# Fitting a nanobody to the charged and oily surface of Ner

This site on Ner, a DNA-binding protein from Pseudomonadota, sets charged side chains among aromatic and aliphatic ones. A binder must cover oily surface without stranding charges away from water. Every structure and binding effect here comes from computation, not experiment.

Target: MNKKNQQVPLDWHRADIVAALHKRGWSLRGLSVHHGYKTPTALNNALDRKWPKGQKIIADAIGIPPEEIWPSRYGSDFTHSFAHVHK

Starting nanobody: QVKLEESGGGSVQAGGSLRLSCAASGHTIEDSVMGWFRQVPGKEREGVARIIVIVSRPWYADSVRDRFTISQDNAKNTVYLQMNSLKLEDTAIYYCTLTPLRPGVSSRDGTVWGQGTQVTVSS

Here is the predicted structure of the unmutated complex.
């Protein structure tokens, strides 16, 4: 059984999330303002804790599903769904 | 128009190695999730490996973990699948895929598939 070993993917490190956003032309601050949040640090909260809306905003800006970035927040095997042909 | 050109397939004895290549044109791999799928006749396609190129983050199916390595060469717009310690069960048609990263898209829509390359492992 390998479930507690290599198959359970780790969430992205926050530094990788920020880097991916930057490579796509976004900062977390800029993205927060773009989506109308009152504080420019609002989307930082998605890095710290479960917040499905904020997670989707970040994921959409990068261009991948949020369950690829935060597998732990969406349950096991989300990378497994990527691995299968979309039906 | 995005196109994928696969190469490097063929026949090898069990325990041997092969390196598959997938050269992309019409879209930069750096703006993509690149992947490899395989299909054995009579079974559904299964994911083998993928790499999120923008952060160089690989994933591998359990059946190939520690034997296969996905890698990228951004300058050549190419991804590779190094397949070591090949088993009879690795015999399949291997397909390269490119899924563009897009603002506002969080699904696998727009995935481009290669034509596939045969890998045959014999004892």
């Amino acid at each position: 059984m390998n479930k507690k070993n290599q198959q359970v993917p780790l969430d992205w490190h926050r530094a990788d999330i920020v880097a991916a956003l930057h490579k796509r032309g976004w900062s977390l601050r800029g993205l927060s303002v773009h989506h109308g949040y009152k504080t420019p640090t609002a989307l930082n909260n998605a890095l710290d804790r479960k917040w499905p809306k904020g997670q989707k905003i970040i994921a959409d800006a990068i261009g991948i599903p949020p369950e690829e970035i935060w597998p732990s927040r969406y349950g096991s095997d989300f990378t497994h769904s990527f691995a299968h042909v979309h039906k | 128009q995005v196109k994928l050109e696969e190469s490097g397939g063929g026949s090898v004895q069990a325990g041997g190695s092969l390196r598959l290549s997938c050269a992309a044109s019409g879209h930069t791999i750096e703006d993509s999730v690149m992947g490899w799928f395989r299909q054995v006749p009579g079974k559904e396609r299964e994911g083998v490996a993928r790499i999120i190129v923008i952060v160089s983050r690989p994933w591998y199916a359990d059946s190939v973990r520690d034997r296969f390595t996905i890698s990228q060469d951004n300058a050549k717009n190419t991804v590779y699948l190094q397949m070591n310690s090949l088993k009879l069960e690795d015999t399949a048609i291997y397909y390269c895929t490119l899924t563009p990263l897009r603002p506002g898209v969080s699904s696998r829509d727009g995935t481009v598939w290669g034509q596939g390359t045969q890998v045959t492992v014999s004892s």

Numbering is sequential along each chain, not an antibody scheme. All substitutions are in the binder, and each variant is made from and compared with the incumbent, the best design so far.

## The CDR3 loop

Is Gly104Asn with Arg108Leu a gain-of-affinity pair? Gly104 shares a backbone hydrogen bond with target Asp60, while Arg108 forms a salt bridge with target Glu68 and lies against Phe82.

Prediction: yes, affinity improves, making this the incumbent. Asn104 keeps a backbone bond to Asp60 and adds a hydrogen bond to target Lys56; Leu108 retains Phe82. That salt bridge seems dispensable, though either substitution could explain the gain.

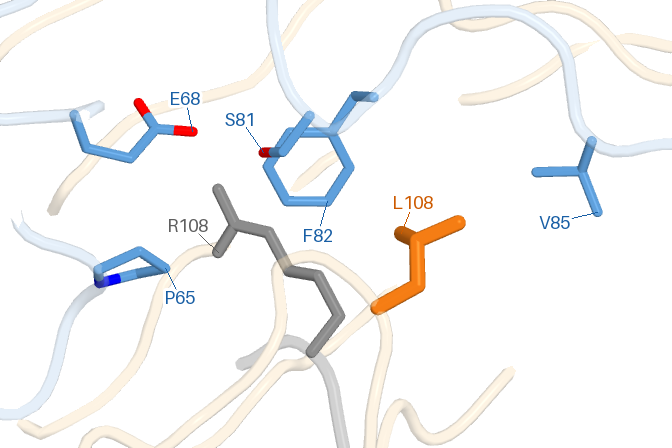
Arg108Leu near target Glu68 and Phe82, with the old side chain gray, the new one orange and target residues blue. These views use one predicted model apiece and draw its polar contacts as dashes; only those that persist from model to model count as bonds in the text.

## CDR2 and the surface around target Trp12

How do Val55Arg and Arg57Phe affect complex formation? Val55 touches target Trp12, Asp16 and Ala20. Arg57 rests on Trp12 and hydrogen-bonds to the target's Leu10 backbone.

Prediction: it is strongly disfavoured, and no reliable pose emerges. Phenylalanine cannot make that side-chain hydrogen bond, and arginine may crowd valine's place.

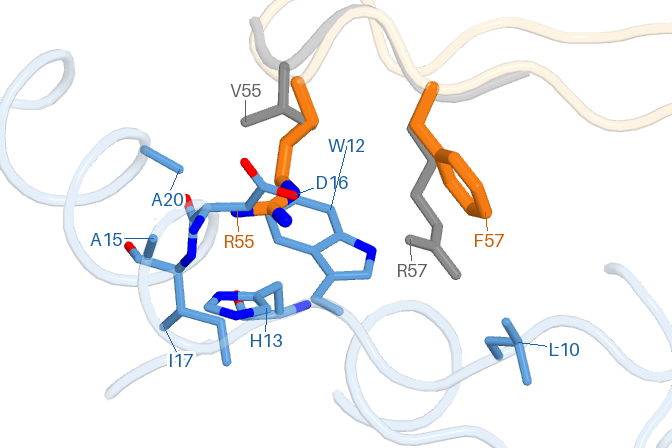
Val55Arg and Arg57Phe laid onto the earlier pose, near target Leu10, Trp12 and Asp16.

Would the binder bind better or worse after Ile54Tyr? Ile54 nestles against target Ala20, Lys23 and Arg24, its backbone bonding to Lys23.

Prediction: much worse, with no convincing complex. The ring is probably too bulky for this spot on the helix.

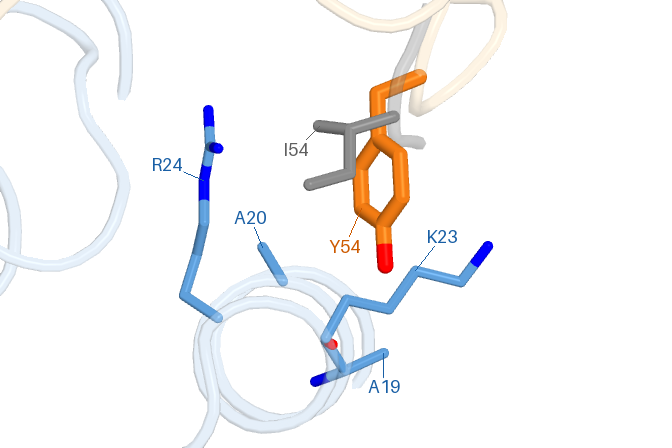
Ile54Tyr beside target Ala20, Lys23 and Arg24.

Does Trp59Asn raise binding? In the incumbent, Trp59 leans on target His80.

Prediction: it doesn't; binding is about flat, so Trp59 stays. Asn59 meets target Phe82, while binder Asn104 loses its hydrogen bonds and Leu108 leaves Phe82. The contacts don't explain why so little changes.

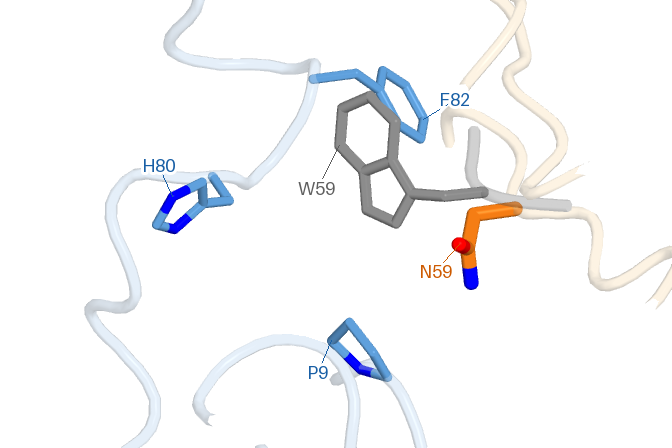
Trp59Asn near target His80 and Phe82.

## CDR3 along target Asp60 and Gly63

What do Asn104Gly and Val105Asp mean for binding? Asn104 bonds to target Lys56 and Asp60; Val105 covers target Ile64 and Pro65.

Prediction: essentially unaltered binding, and the incumbent stands. Gly104 bonds to the Asp60 backbone, and Asp105 only grazes the target. Binder Leu101 now reaches Ile64 and Ser106 bonds to Asp60, perhaps offsetting the lost contacts.

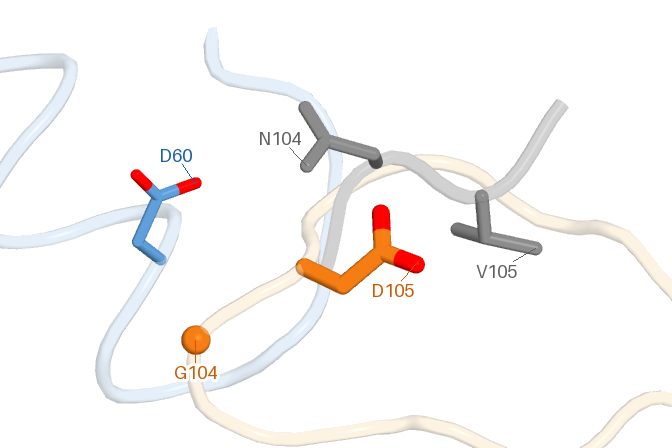
Asn104Gly and Val105Asp near target Asp60, with the old binder laid onto the new pose.

Is Leu101Arg a gain-of-affinity substitution? Leu101 sits against target Arg24 and Gly63, with a backbone hydrogen bond to Arg24.

Prediction: no, affinity falls sharply and the pose becomes uncertain. A long, positive side chain beside Arg24 plausibly brings both crowding and repulsion.

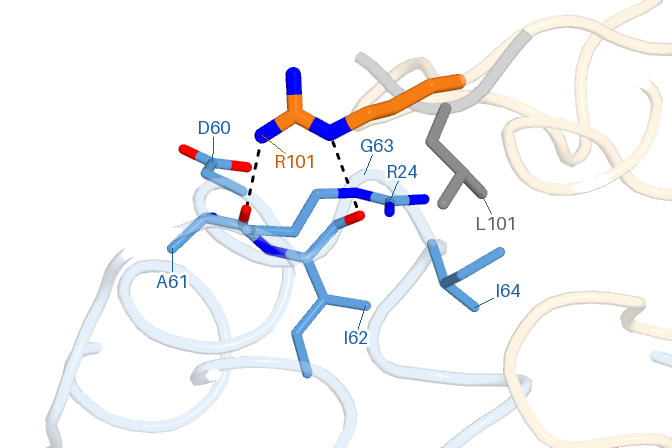
Leu101Arg near target Arg24, Gly63 and Ile64.

## CDR2 facing target Glu68 and Phe82

What does Arg50Gln do to complex formation? Arg50 pairs with target Glu68, hydrogen-bonds to His80 and lies on Phe82.

Prediction: it is heavily disfavoured, leaving no dependable pose. Shorter and neutral, glutamine probably cannot reproduce arginine's combination of charge pairing and aromatic contact.

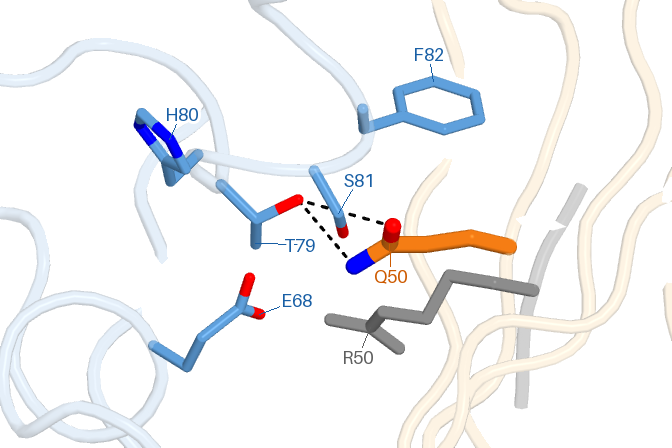
Arg50Gln near target Glu68, His80 and Phe82.

Is binding better or worse after Arg50Phe and Arg57Tyr? These arginines engage the target's Glu68, His80 and Phe82, and its Leu10 and Trp12, respectively.

Prediction: far worse, without a credible pose. Rings could suit the aromatic neighbours, but likely fail to replace the arginines' polar bonds. Their separate costs are unknown.

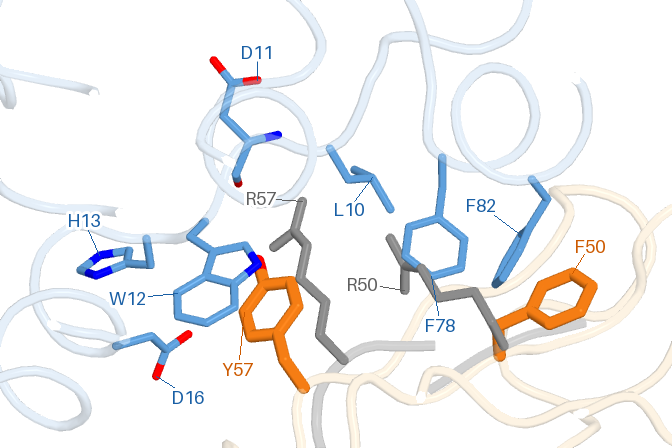
Arg50Phe and Arg57Tyr near target Leu10, Trp12 and Phe82.

Do Arg50Pro and Ile54Leu raise binding? Arg50 holds target Glu68, His80 and Phe82, while Ile54 contacts target Ala20, Lys23 and Arg24.

Prediction: they don't; they lower it, and neither is kept. Pro50 retains only Phe82, Leu54 loses Arg24, and CDR3 sheds backbone bonds. A pose survives without the Glu68 salt bridge, so that bond alone cannot explain the harsher results at position 50.

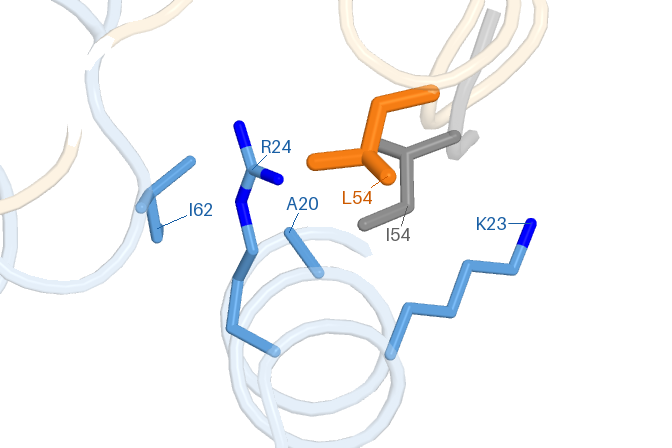
Ile54Leu against target Ala20, Lys23 and Arg24.

## CDR3 beside target Pro65

What is the binding consequence of Asn104Gly with Ser106Ala? Asn104 bonds to target Lys56 and Asp60, and Ser106 only brushes target Pro65.

Prediction: enhanced binding, and a new incumbent. Gly104 bonds to the Asp60 backbone, Ala106 settles on target Ala59 and Asp60, and binder Ile52 and Leu101 reach target Ile64. Small side chains may let the loop seat closer. Gly104 brought no gain alongside Asp105, which hints at a role for Ala106 without isolating it.

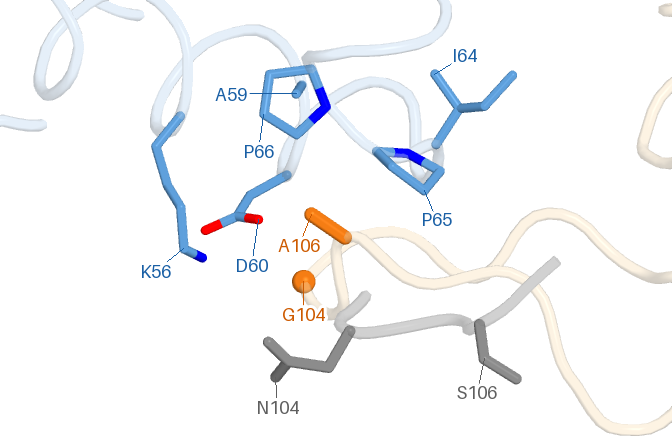
Ser106Ala and Asn104Gly near target Ala59, Asp60 and Pro65, with the old binder laid onto the new pose.

Do Pro58Lys and Leu108Trp bring a gain in affinity? Pro58, in CDR2, has no consistent target contact; Leu108 now covers target Ile64, Pro65 and Glu68.

Prediction: no, they reduce affinity and are dropped. Trp108 touches the same residues and Lys58 finds no steady partner, so contacts leave the loss unexplained. Extra bulk or a loosened CDR2 could be responsible.

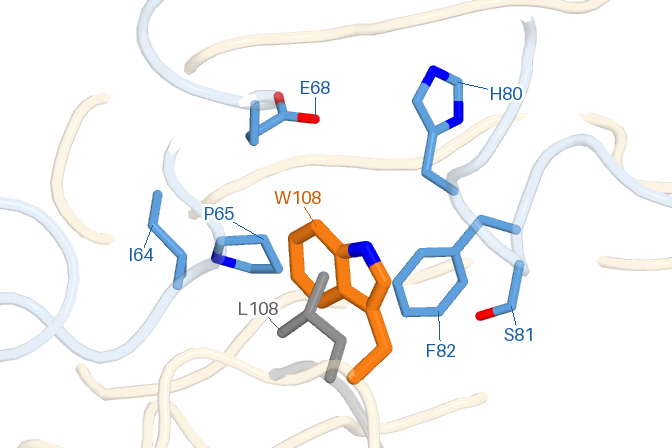
Leu108Trp over target Ile64, Pro65 and Glu68.

## CDR1 and its neighbouring loops

How does Asp31Tyr affect complex formation? Asp31 makes a salt bridge with target Arg24.

Prediction: complex formation is favoured, and this variant becomes the incumbent. Tyr31 lies along target Lys23 and Arg24 and hydrogen-bonds to the Lys23 backbone, while binder Leu101 regains its backbone bond to Arg24. Covering these long side chains with a ring seems worth more than an ion pair competing with water.

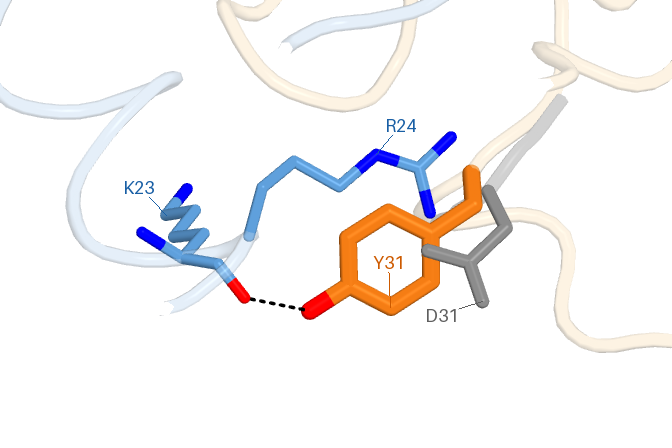
Asp31Tyr beside target Lys23 and Arg24.

Would the nanobody bind more tightly or more weakly after Ile52Asp and Pro58Leu? Ile52 contacts target Trp12, Ile64 and Glu68; Pro58 just skims target Gln7.

Prediction: far more weakly, with no trustworthy pose. A carboxylate among oily groups and beside Glu68 is a likely culprit, although losing proline may contribute.

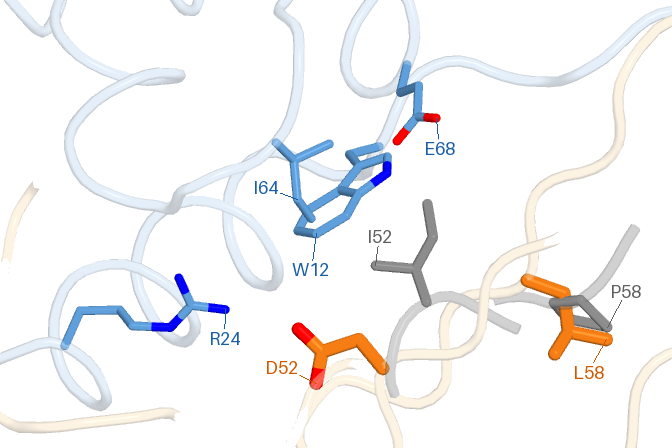
Ile52Asp and Pro58Leu, with target Trp12, Ile64 and Glu68.

Do Tyr31Asp and Ala106Gly raise binding? Tyr31 covers target Lys23 and Arg24, and Ala106 rests on target Asp60.

Prediction: they don't; binding drops, so both are discarded. Asp31 restores the Arg24 salt bridge, Gly106 makes only glancing contacts, and binder Leu101 loses its backbone bond. Undoing the tyrosine's gain could suffice, leaving glycine's effect uncertain.

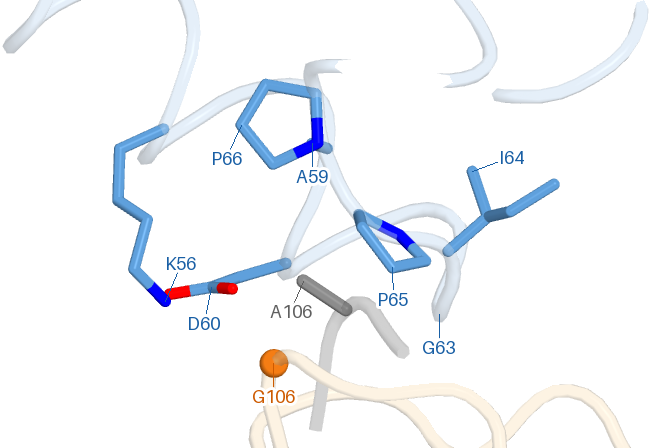
Ala106Gly near target Lys56, Asp60 and Pro65.

## CDR2 and CDR3 across the target's helices

What follows for binding from Ile54Gly and Ser107Ile? Ile54 touches target Ala20 and Lys23; Ser107 scarcely reaches target Gly63 and Pro65.

Prediction: greatly reduced binding, and no well-defined pose. Glycine removes the side-chain packing, which together with the tyrosine and leucine results suggests that position 54 is particular about shape. Ile107 may also interfere.

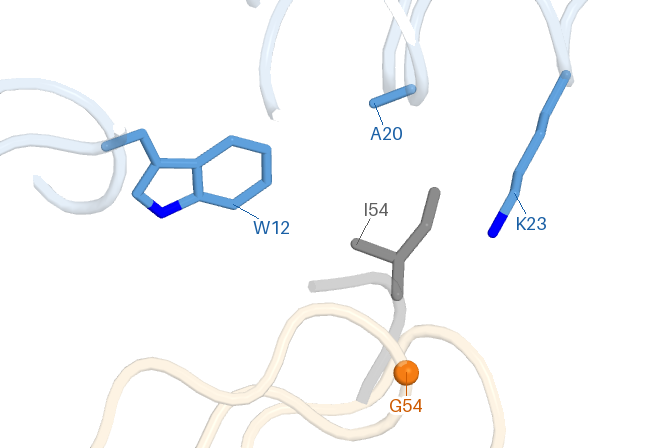
Ile54Gly near target Trp12, Ala20 and Lys23.

Is Leu101Ser a gain-of-affinity substitution? Leu101 covers target Gly63 and Ile64, and its backbone bonds to target Arg24.

Prediction: no, it reduces affinity, and the incumbent stays. Ser101 hydrogen-bonds to the Gly63 backbone but gives up Ile64 and Arg24, and binder Leu108 also loses Ile64. As with arginine, a polar group seems a poor replacement for leucine's nonpolar fit.

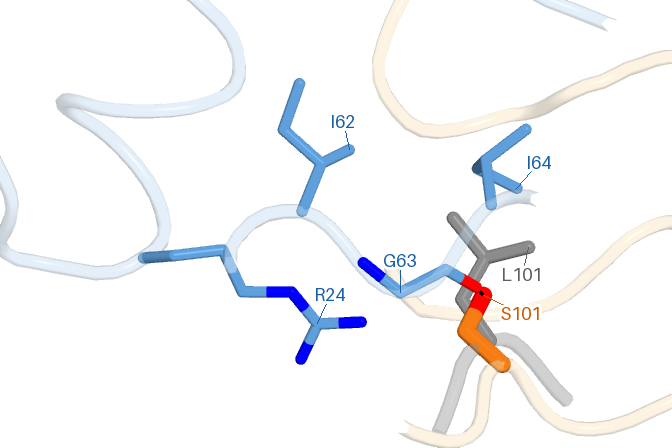
Leu101Ser near target Arg24, Gly63 and Ile64.

## What Ner wants from a binder

The best design carries Asp31Tyr, Ser106Ala and Arg108Leu, with position 104 back at glycine. It is predicted to bind far better than the start, with moderate confidence in the modelled interface.

Final nanobody: QVKLEESGGGSVQAGGSLRLSCAASGHTIEYSVMGWFRQVPGKEREGVARIIVIVSRPWYADSVRDRFTISQDNAKNTVYLQMNSLKLEDTAIYYCTLTPLRPGVASLDGTVWGQGTQVTVSS

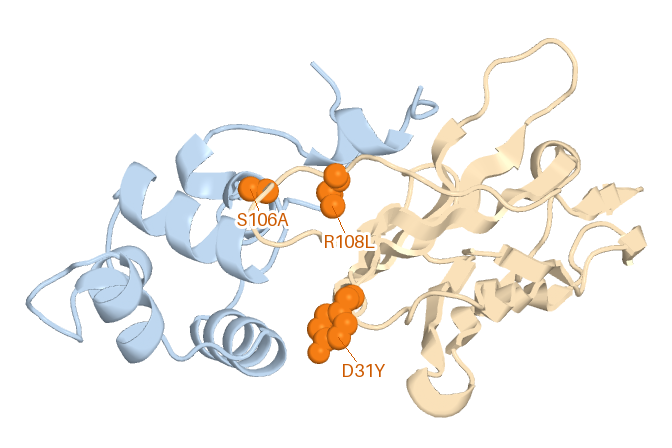
The final complex, target pale blue and binder pale orange, with side chains that differ from the start as orange spheres.

The predictions favor a core of medium-sized aliphatic side chains: binder Ile54 against target Ala20 and Lys23, and Leu101 over target Gly63 and Ile64. Paired substitutions lend less direct support to Ile52 and Val55 on target Trp12, and Leu108 on target Ile64 and Pro65. Small binder residues, Gly104 and Ala106, appear to suit target Asp60, while Trp59 seems replaceable.

Charge is favored selectively. Binder Arg50 is worth keeping opposite target Glu68 and Phe82, as is probably Arg57 by target Leu10 and Trp12. Over target Lys23 and Arg24, however, binder Tyr31 is preferred to an acid.

The models argue against bulk at binder position 54, polar replacements at 101 and, more tentatively, an emptied position 54 or new charges at 52 and 55.